Student: The target is a thioesterase domain-containing protein from Alphaproteobacteria: MSDAAEIRMDAGALNAFLHRAFPEVDPEQMPQVLEVEAGRALLKLPYASRQLRPGGVISGPTMMSLADTAAYAMILARIGEVALSVTTSLNIHFLRGCKPGDLYAEATLLKLGRRIATVDVLMWTQGRERAAAKATVAYAIP

The starting binder is a nanobody: EVQLVESGGGVVQPGGSLRLSCVASRIAVRRLVIAWYRQTPGNQRDWLAYITRRDNTFYADSVKGRFTVSRDNAKNTVYLQMNSLRPEDTALYYCRDVEHDYWGQGTLVTVSS

Here is the predicted structure of the unmutated complex.
């Protein structure tokens, strides 16, 4: 069975949508969708020094924002361009200091219900085995 | 554990071309997300390009239109084709498996005017 029936937006479509939906975000600082599968998406946030907090690590708010975008992309990949889906909760665990570098986020779809979708997001700059944070994000689907 | 070995660096005149190779071992390169970076002394490594498992490619603005990344699964190799080289492209070039954070040793490119 082709994954086309389970994926409504591929990486290119998602990237195009994110640029349109968030016109105030600098395109060079926009998270990029690298890969999309029926239950998984991989994103990258390009490094910028403004992301750092005192101590020279990437800030919690930066990781929380990327986790939210990764979950959104994962959900829209499955349900199409439903721009008014909104975050209802985000729980994040900061596992270690996030060293400077391009920040990757791997979103895993945990549940896609009719009104609520739940996504895990693992984030790293030093490989998946040394993840900096893990989030669980829930979205309401209108 | 992935091993990555870069090759193909050398000395070239401005406007010239080089093709760098990143040979993977212990895992099929088609299963990796490979990025190219470069570094000058005293500076952080700068990202240049990605190639994903589905052959999606992405480029930094500084090299877009001049550099092309590709993959040859039969040779277990990712390539960086560098055209229209400039003196500022002089650097040590690395490939990286971004998911497992493995780096090659680097290959030196010198663009002399």

Where do they meet?

Tutor: The site centers on target strands carrying L34, E35, R40, L42, K44, Y104 and W124, along with the loop from T125 to R130. The binder's CDR2 lies against target L34 and E35, while its CDR3 reaches Y104, W124 and that loop. Numbering is sequential along each chain, with no antibody scheme. All structures here are predicted, and the outcomes are calculated from them rather than measured.

Student: Call the best design so far the reference. The first candidate changes the binder's CDR1 by R30→S, where the arginine has no consistent contact with the target. What happens?

Tutor: The change is favored by the calculation, and this candidate becomes the reference. S30 makes no lasting contact either, so the contacts do not explain the gain.

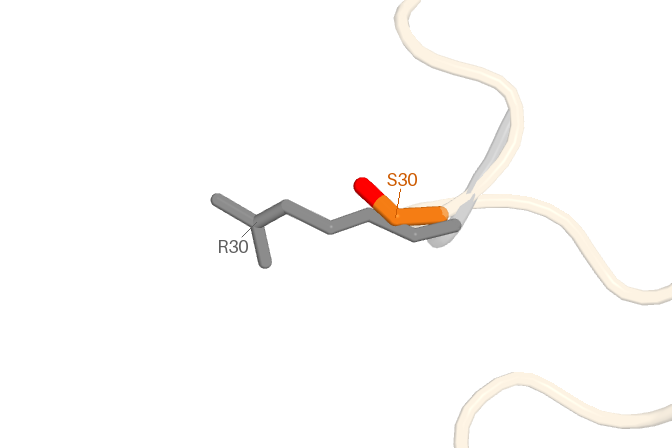
Binder R30→S is shown with the old side chain gray and the new one orange; target residues, otherwise blue, are too distant to be drawn. In every panel, a dashed line is a polar contact in that particular model; the text goes by what most predictions agree on, which may be fewer bonds.

Student: What about T52→V with R53→P in CDR2? T52 rests against target L34 and E35. R53 holds E35 through a salt bridge and a backbone hydrogen bond, though it lies near the like charge of target R40.

Tutor: The pair is strongly disfavored, and the reference stays. No reliable pose emerges. Proline has neither a positive charge nor a backbone NH, so it probably undoes the hold on E35, but the two changes cannot be judged separately.

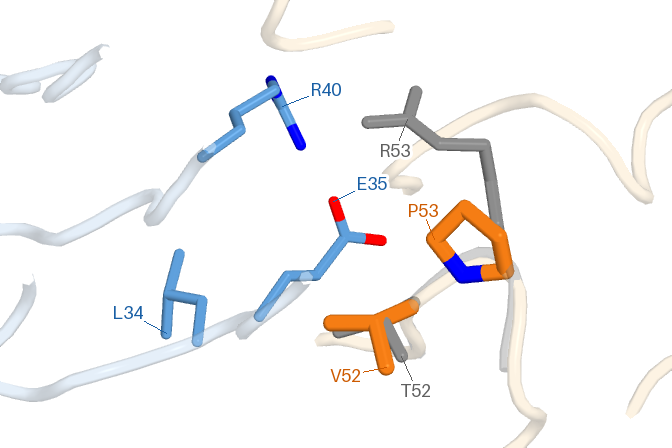
Binder T52→V and R53→P are overlaid on the reference pose beside target L34, E35 and R40.

Student: In CDR3, E99 forms a salt bridge with target R40 and a backbone hydrogen bond with R128, but sits near the target's acidic E35 and E106. How does E99→T fare?

Tutor: It is predicted to be harmless, with no real gain, and is not kept. T99 retains the backbone bond and leans against R128. Losing the salt bridge may roughly cancel the relief from charge repulsion.

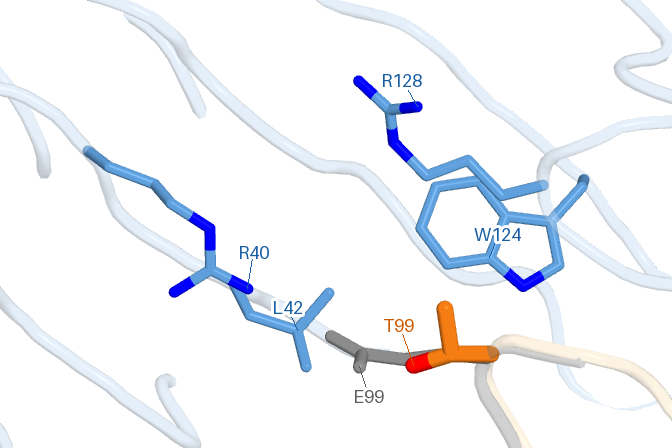
Binder E99→T appears with target R40, L42, W124 and R128.

Student: Nearby, binder D101 lies against target Q126. What does D101→T do?

Tutor: This candidate is superior by the score and becomes the reference. T101 fits against target Q126, E129 and R130, forms a backbone-to-backbone hydrogen bond with Q126, and bonds to E129 through both backbone and side chain. A neutral hydroxyl likely suits the acidic E129 better than another carboxylate does.

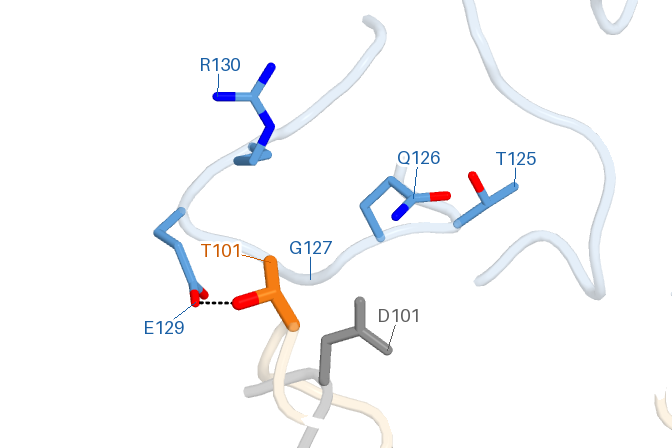
Binder D101→T is shown beside target T125, Q126, G127, E129 and R130.

Student: Binder V98 contacts target Y104, and its backbone hydrogen-bonds to W124. What about V98→W?

Tutor: That is predicted to be very harmful, so valine stays. The binder cannot be placed with confidence. The large indole may not fit where the backbone must approach target W124.

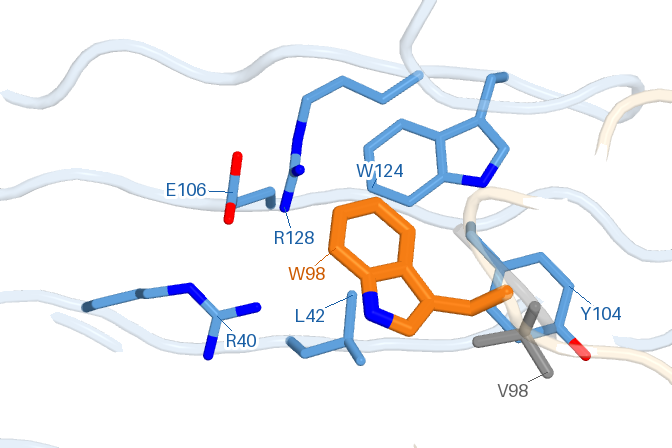
Binder V98→W is overlaid on the reference pose among target R40, L42, Y104, E106, W124 and R128.

Student: And V98→Y, replacing that same valine against target Y104?

Tutor: It is far inferior by the score and is set aside, again without a dependable pose. Tyrosine could in principle stack with the target's aromatic rings, but there seems to be too little room.

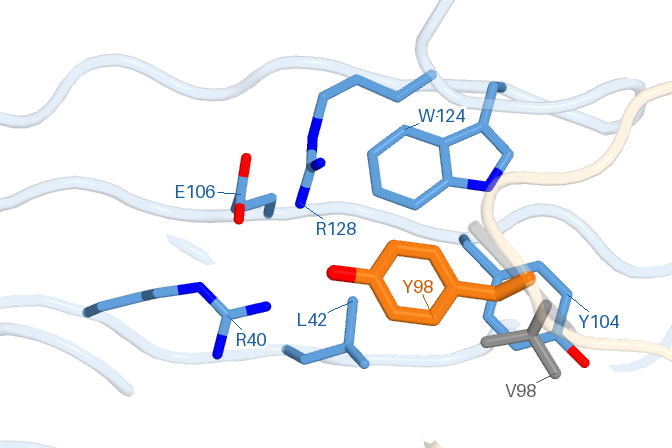
Binder V98→Y is overlaid on the reference pose among target R40, L42, Y104, E106, W124 and R128.

Student: In the current reference, F58 of CDR2 only grazes target N15, V33 and L34. How does F58→N compare?

Tutor: The calculation favors it, and it joins the reference. N58 merely brushes target Q32, but elsewhere binder W47 gains contact with target K44, and binder N56 bonds to the backbone of target L34. Binder T101 loses its backbone bond to target Q126. Removing a bulky, little-used ring may let its neighbors settle closer.

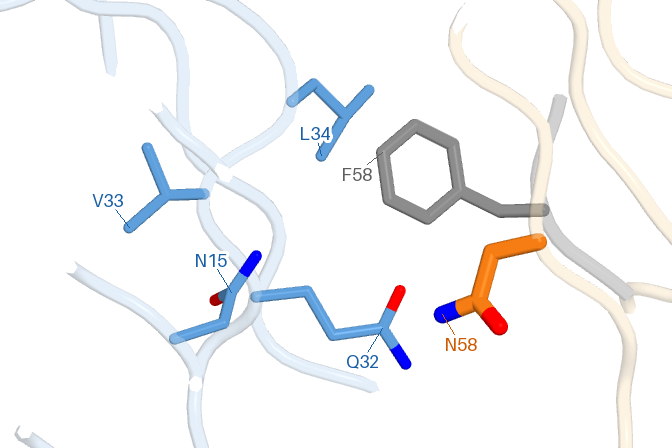
Binder F58→N appears with target N15, Q32, V33 and L34.

Student: The binder's own V33, in CDR1, lightly touches target L34, E35 and L42. What happens with V33→H?

Tutor: It is heavily disfavored, leaving the reference unchanged. No convincing complex is predicted. Light contact need not mean spare room, and a larger, more polar ring probably fits poorly beside the two target leucines.

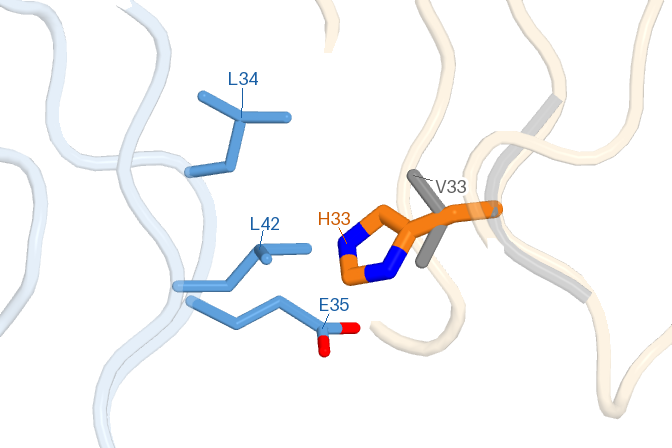
Binder V33→H is overlaid on the reference pose near target L34, E35 and L42.

Student: Another candidate combines Y50→L and N56→W in CDR2. Y50 sits against target L34, and N56 hydrogen-bonds to that residue's backbone. What is the result?

Tutor: It is inferior by the score, and neither change is kept. L50 still meets L34, but W56 only skims it, without the hydrogen bond. Binder Y37 also loses its bond and packing with target D102, and binder D61 its contact with target E28. The missing polar bonds may account for the drop, though neither change can be blamed alone.

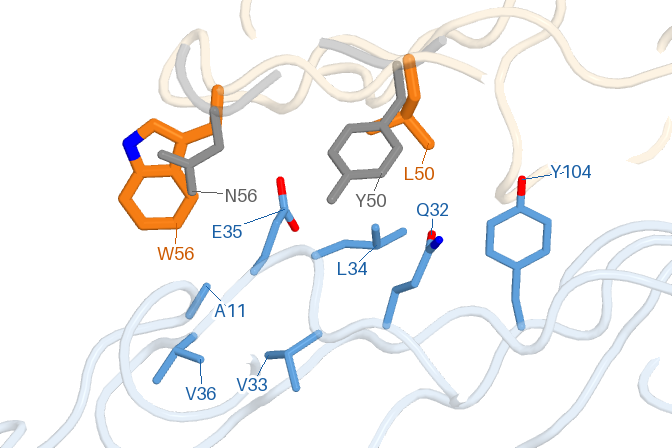
Binder Y50→L and N56→W are shown with target residues including Q32, V33, L34, E35 and Y104.

Student: What about A35→V with T57→L? Binder A35 just reaches target Y104, while T57 has no steady partner on the target.

Tutor: Together they are predicted to be helpful, and both enter the reference. V35 still hardly touches Y104, and L57 makes no consistent contact. Elsewhere, binder W47 gains contact with target Q32, and binder R96 bonds to the backbone of target Q126, while binder D61 and E99 lose their packing against target E28 and W124, respectively. The benefit may come from a small shift in seating, and it cannot be assigned to either change.

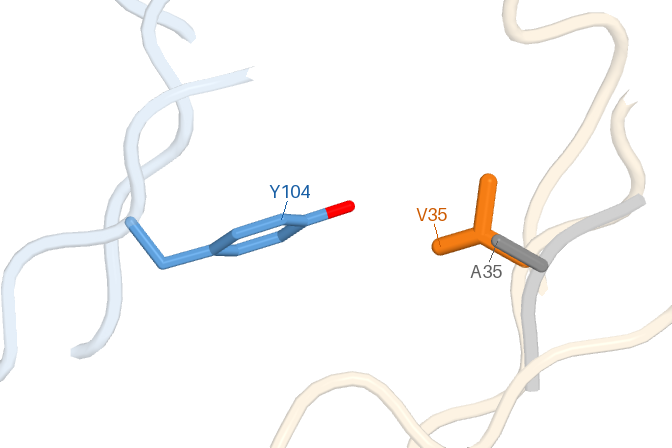
Binder A35→V is shown beside target Y104.

Student: Binder T52 still rests against target L34 and E35. How does T52→R do?

Tutor: The calculation strongly disfavors it, so threonine remains. There is no trustworthy pose to inspect. Arginine might seem a natural partner for E35, but binder R53 already fills that role, and a long side chain probably crowds this spot.

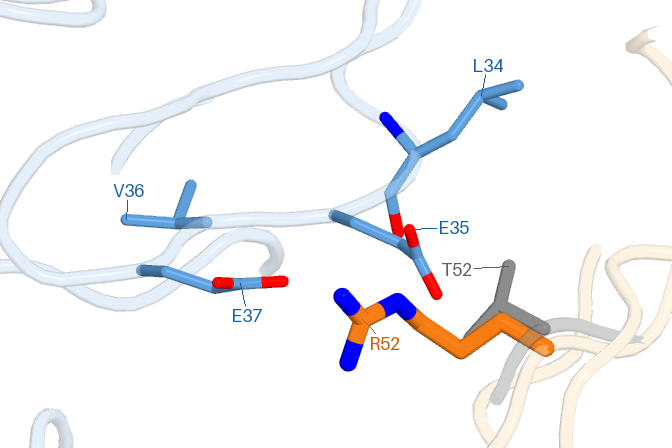
Binder T52→R is overlaid on the reference pose beside target L34, E35, V36 and E37.

Student: Binder E99 now pairs with target R40, lies near the like-charged E106, and meets R128 through packing and a backbone bond. What about E99→Y?

Tutor: It is about level by the score, so the reference keeps glutamate. Y99 hydrogen-bonds to target R40 and E106, contacts L42, E106, W124 and R128, and preserves the backbone bond. Binder D61 regains target E28, while binder R96 loses its bond to target Q126. The added contacts may only repay the loss of that bond and the salt bridge.

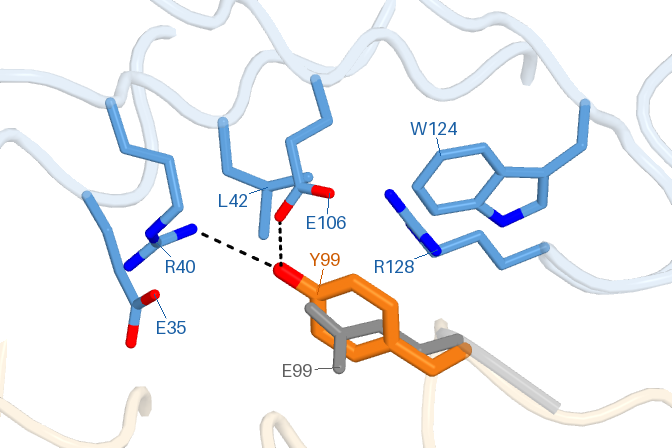
Binder E99→Y appears with target E35, R40, L42, E106, W124 and R128.

Student: Suppose Y50→T comes with T52→M. Both original residues lie against target L34, and T52 also meets E35.

Tutor: That combination is predicted to be very harmful and is dropped. The binder has no well-defined placement. Shrinking one side chain while lengthening the other may spoil the fit around L34, but this candidate cannot show which matters.

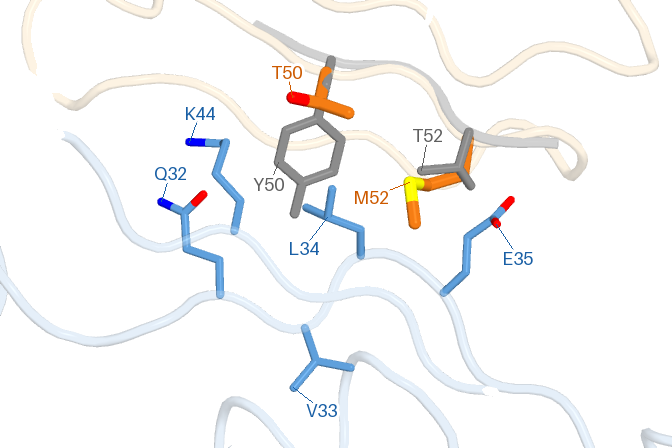
Binder Y50→T and T52→M are overlaid on the reference pose with target Q32, V33, L34, E35 and K44.

Student: And Y50→T alone, replacing the ring that meets target L34?

Tutor: Even alone it is far inferior by the score, and tyrosine stays. T50 has only a faint contact with target K44. Binder V33 loses its packing with target L42, binder Y37 its bond to target Y104, and binder W47 its contact with target Q32. Threonine is probably too short to cover L34 and support the surrounding interface.

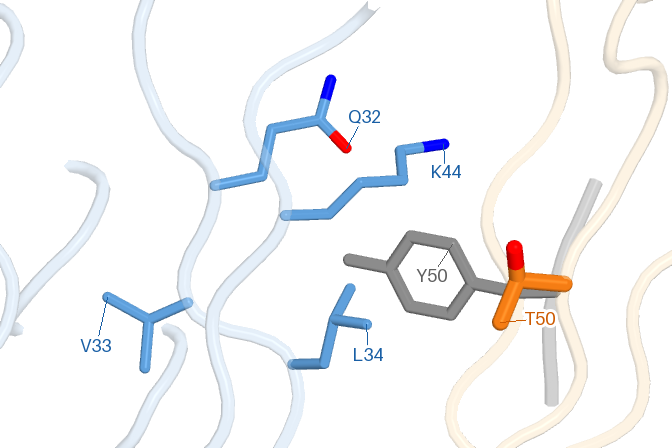
Binder Y50→T is shown with target Q32, V33, L34 and K44.

Student: Binder V33 now nestles against target E35 and L42. What does V33→R give?

Tutor: It is sharply disfavored by the calculation and is not carried forward. No pose is predicted with confidence. As with histidine, extra size and polarity likely fit badly here, despite the negative charge available on E35.

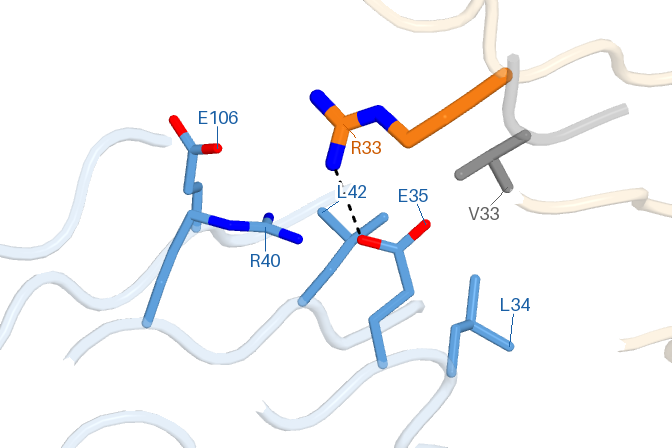
Binder V33→R appears with target L34, E35, R40, L42 and E106.

Student: What about V98→L? The valine still contacts target Y104 and bonds to W124 through its backbone.

Tutor: Leucine is predicted to be very harmful, and the reference stands. The binder's placement is again uncertain. Since leucine is also aliphatic, this result and those for tryptophan and tyrosine suggest that valine's compact, beta-branched shape matters beyond hydrophobicity.

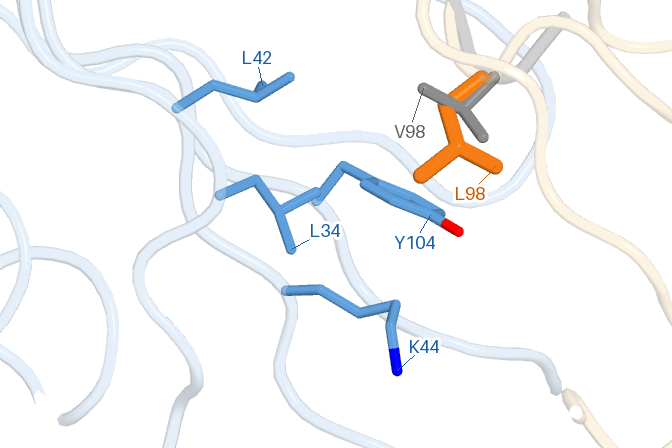
Binder V98→L is overlaid on the reference pose near target L34, L42, K44 and Y104.

Student: Which candidate ranks highest overall?

Tutor: The one carrying R30→S, A35→V, T57→L, F58→N and D101→T. It is far superior to the start by the score, and its interface is predicted with confidence. Its sequence is: EVQLVESGGGVVQPGGSLRLSCVASRIAVSRLVIVWYRQTPGNQRDWLAYITRRDNLNYADSVKGRFTVSRDNAKNTVYLQMNSLRPEDTALYYCRDVEHTYWGQGTLVTVSS

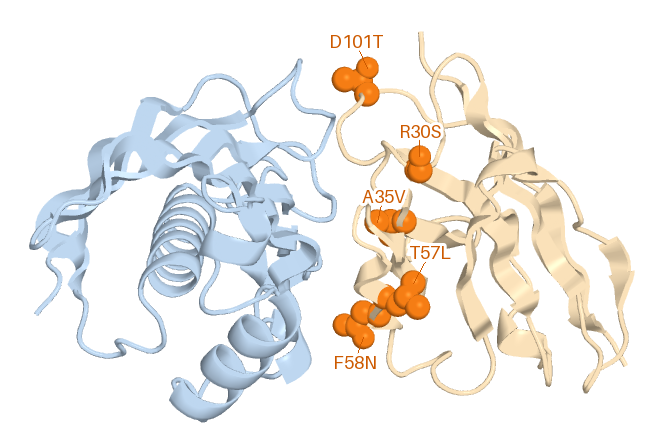
The whole complex is shown with the target pale blue, the binder pale orange and the side chains that differ from the start as orange spheres.

Student: So what does this target want from a binder?

Tutor: The predictions favor compact binder side chains against the target's strands: V33 on E35 and L42, T52 on L34 and E35, and V98 on Y104. They also favor a large residue, binder Y50, over target L34. Polar contacts surround these, with binder R53 pairing with target E35, N56 bonding to the backbone of target L34, and Y37 to target D102 and Y104.

Along the target loop, binder R96 bonds to the backbone of T125 and Q126, and neutral threonine is preferred to aspartate at binder position 101, beside target E129. Asparagine is preferred to phenylalanine at binder position 58, while position 99 accepts glutamate, threonine or tyrosine, each keeping the backbone bond to target R128.

The predictions argue against enlarging binder V33 or V98, putting arginine at 52, or shrinking Y50 to threonine. Proline at 53 and tryptophan at 56 also look unwise, although each is seen only alongside another change.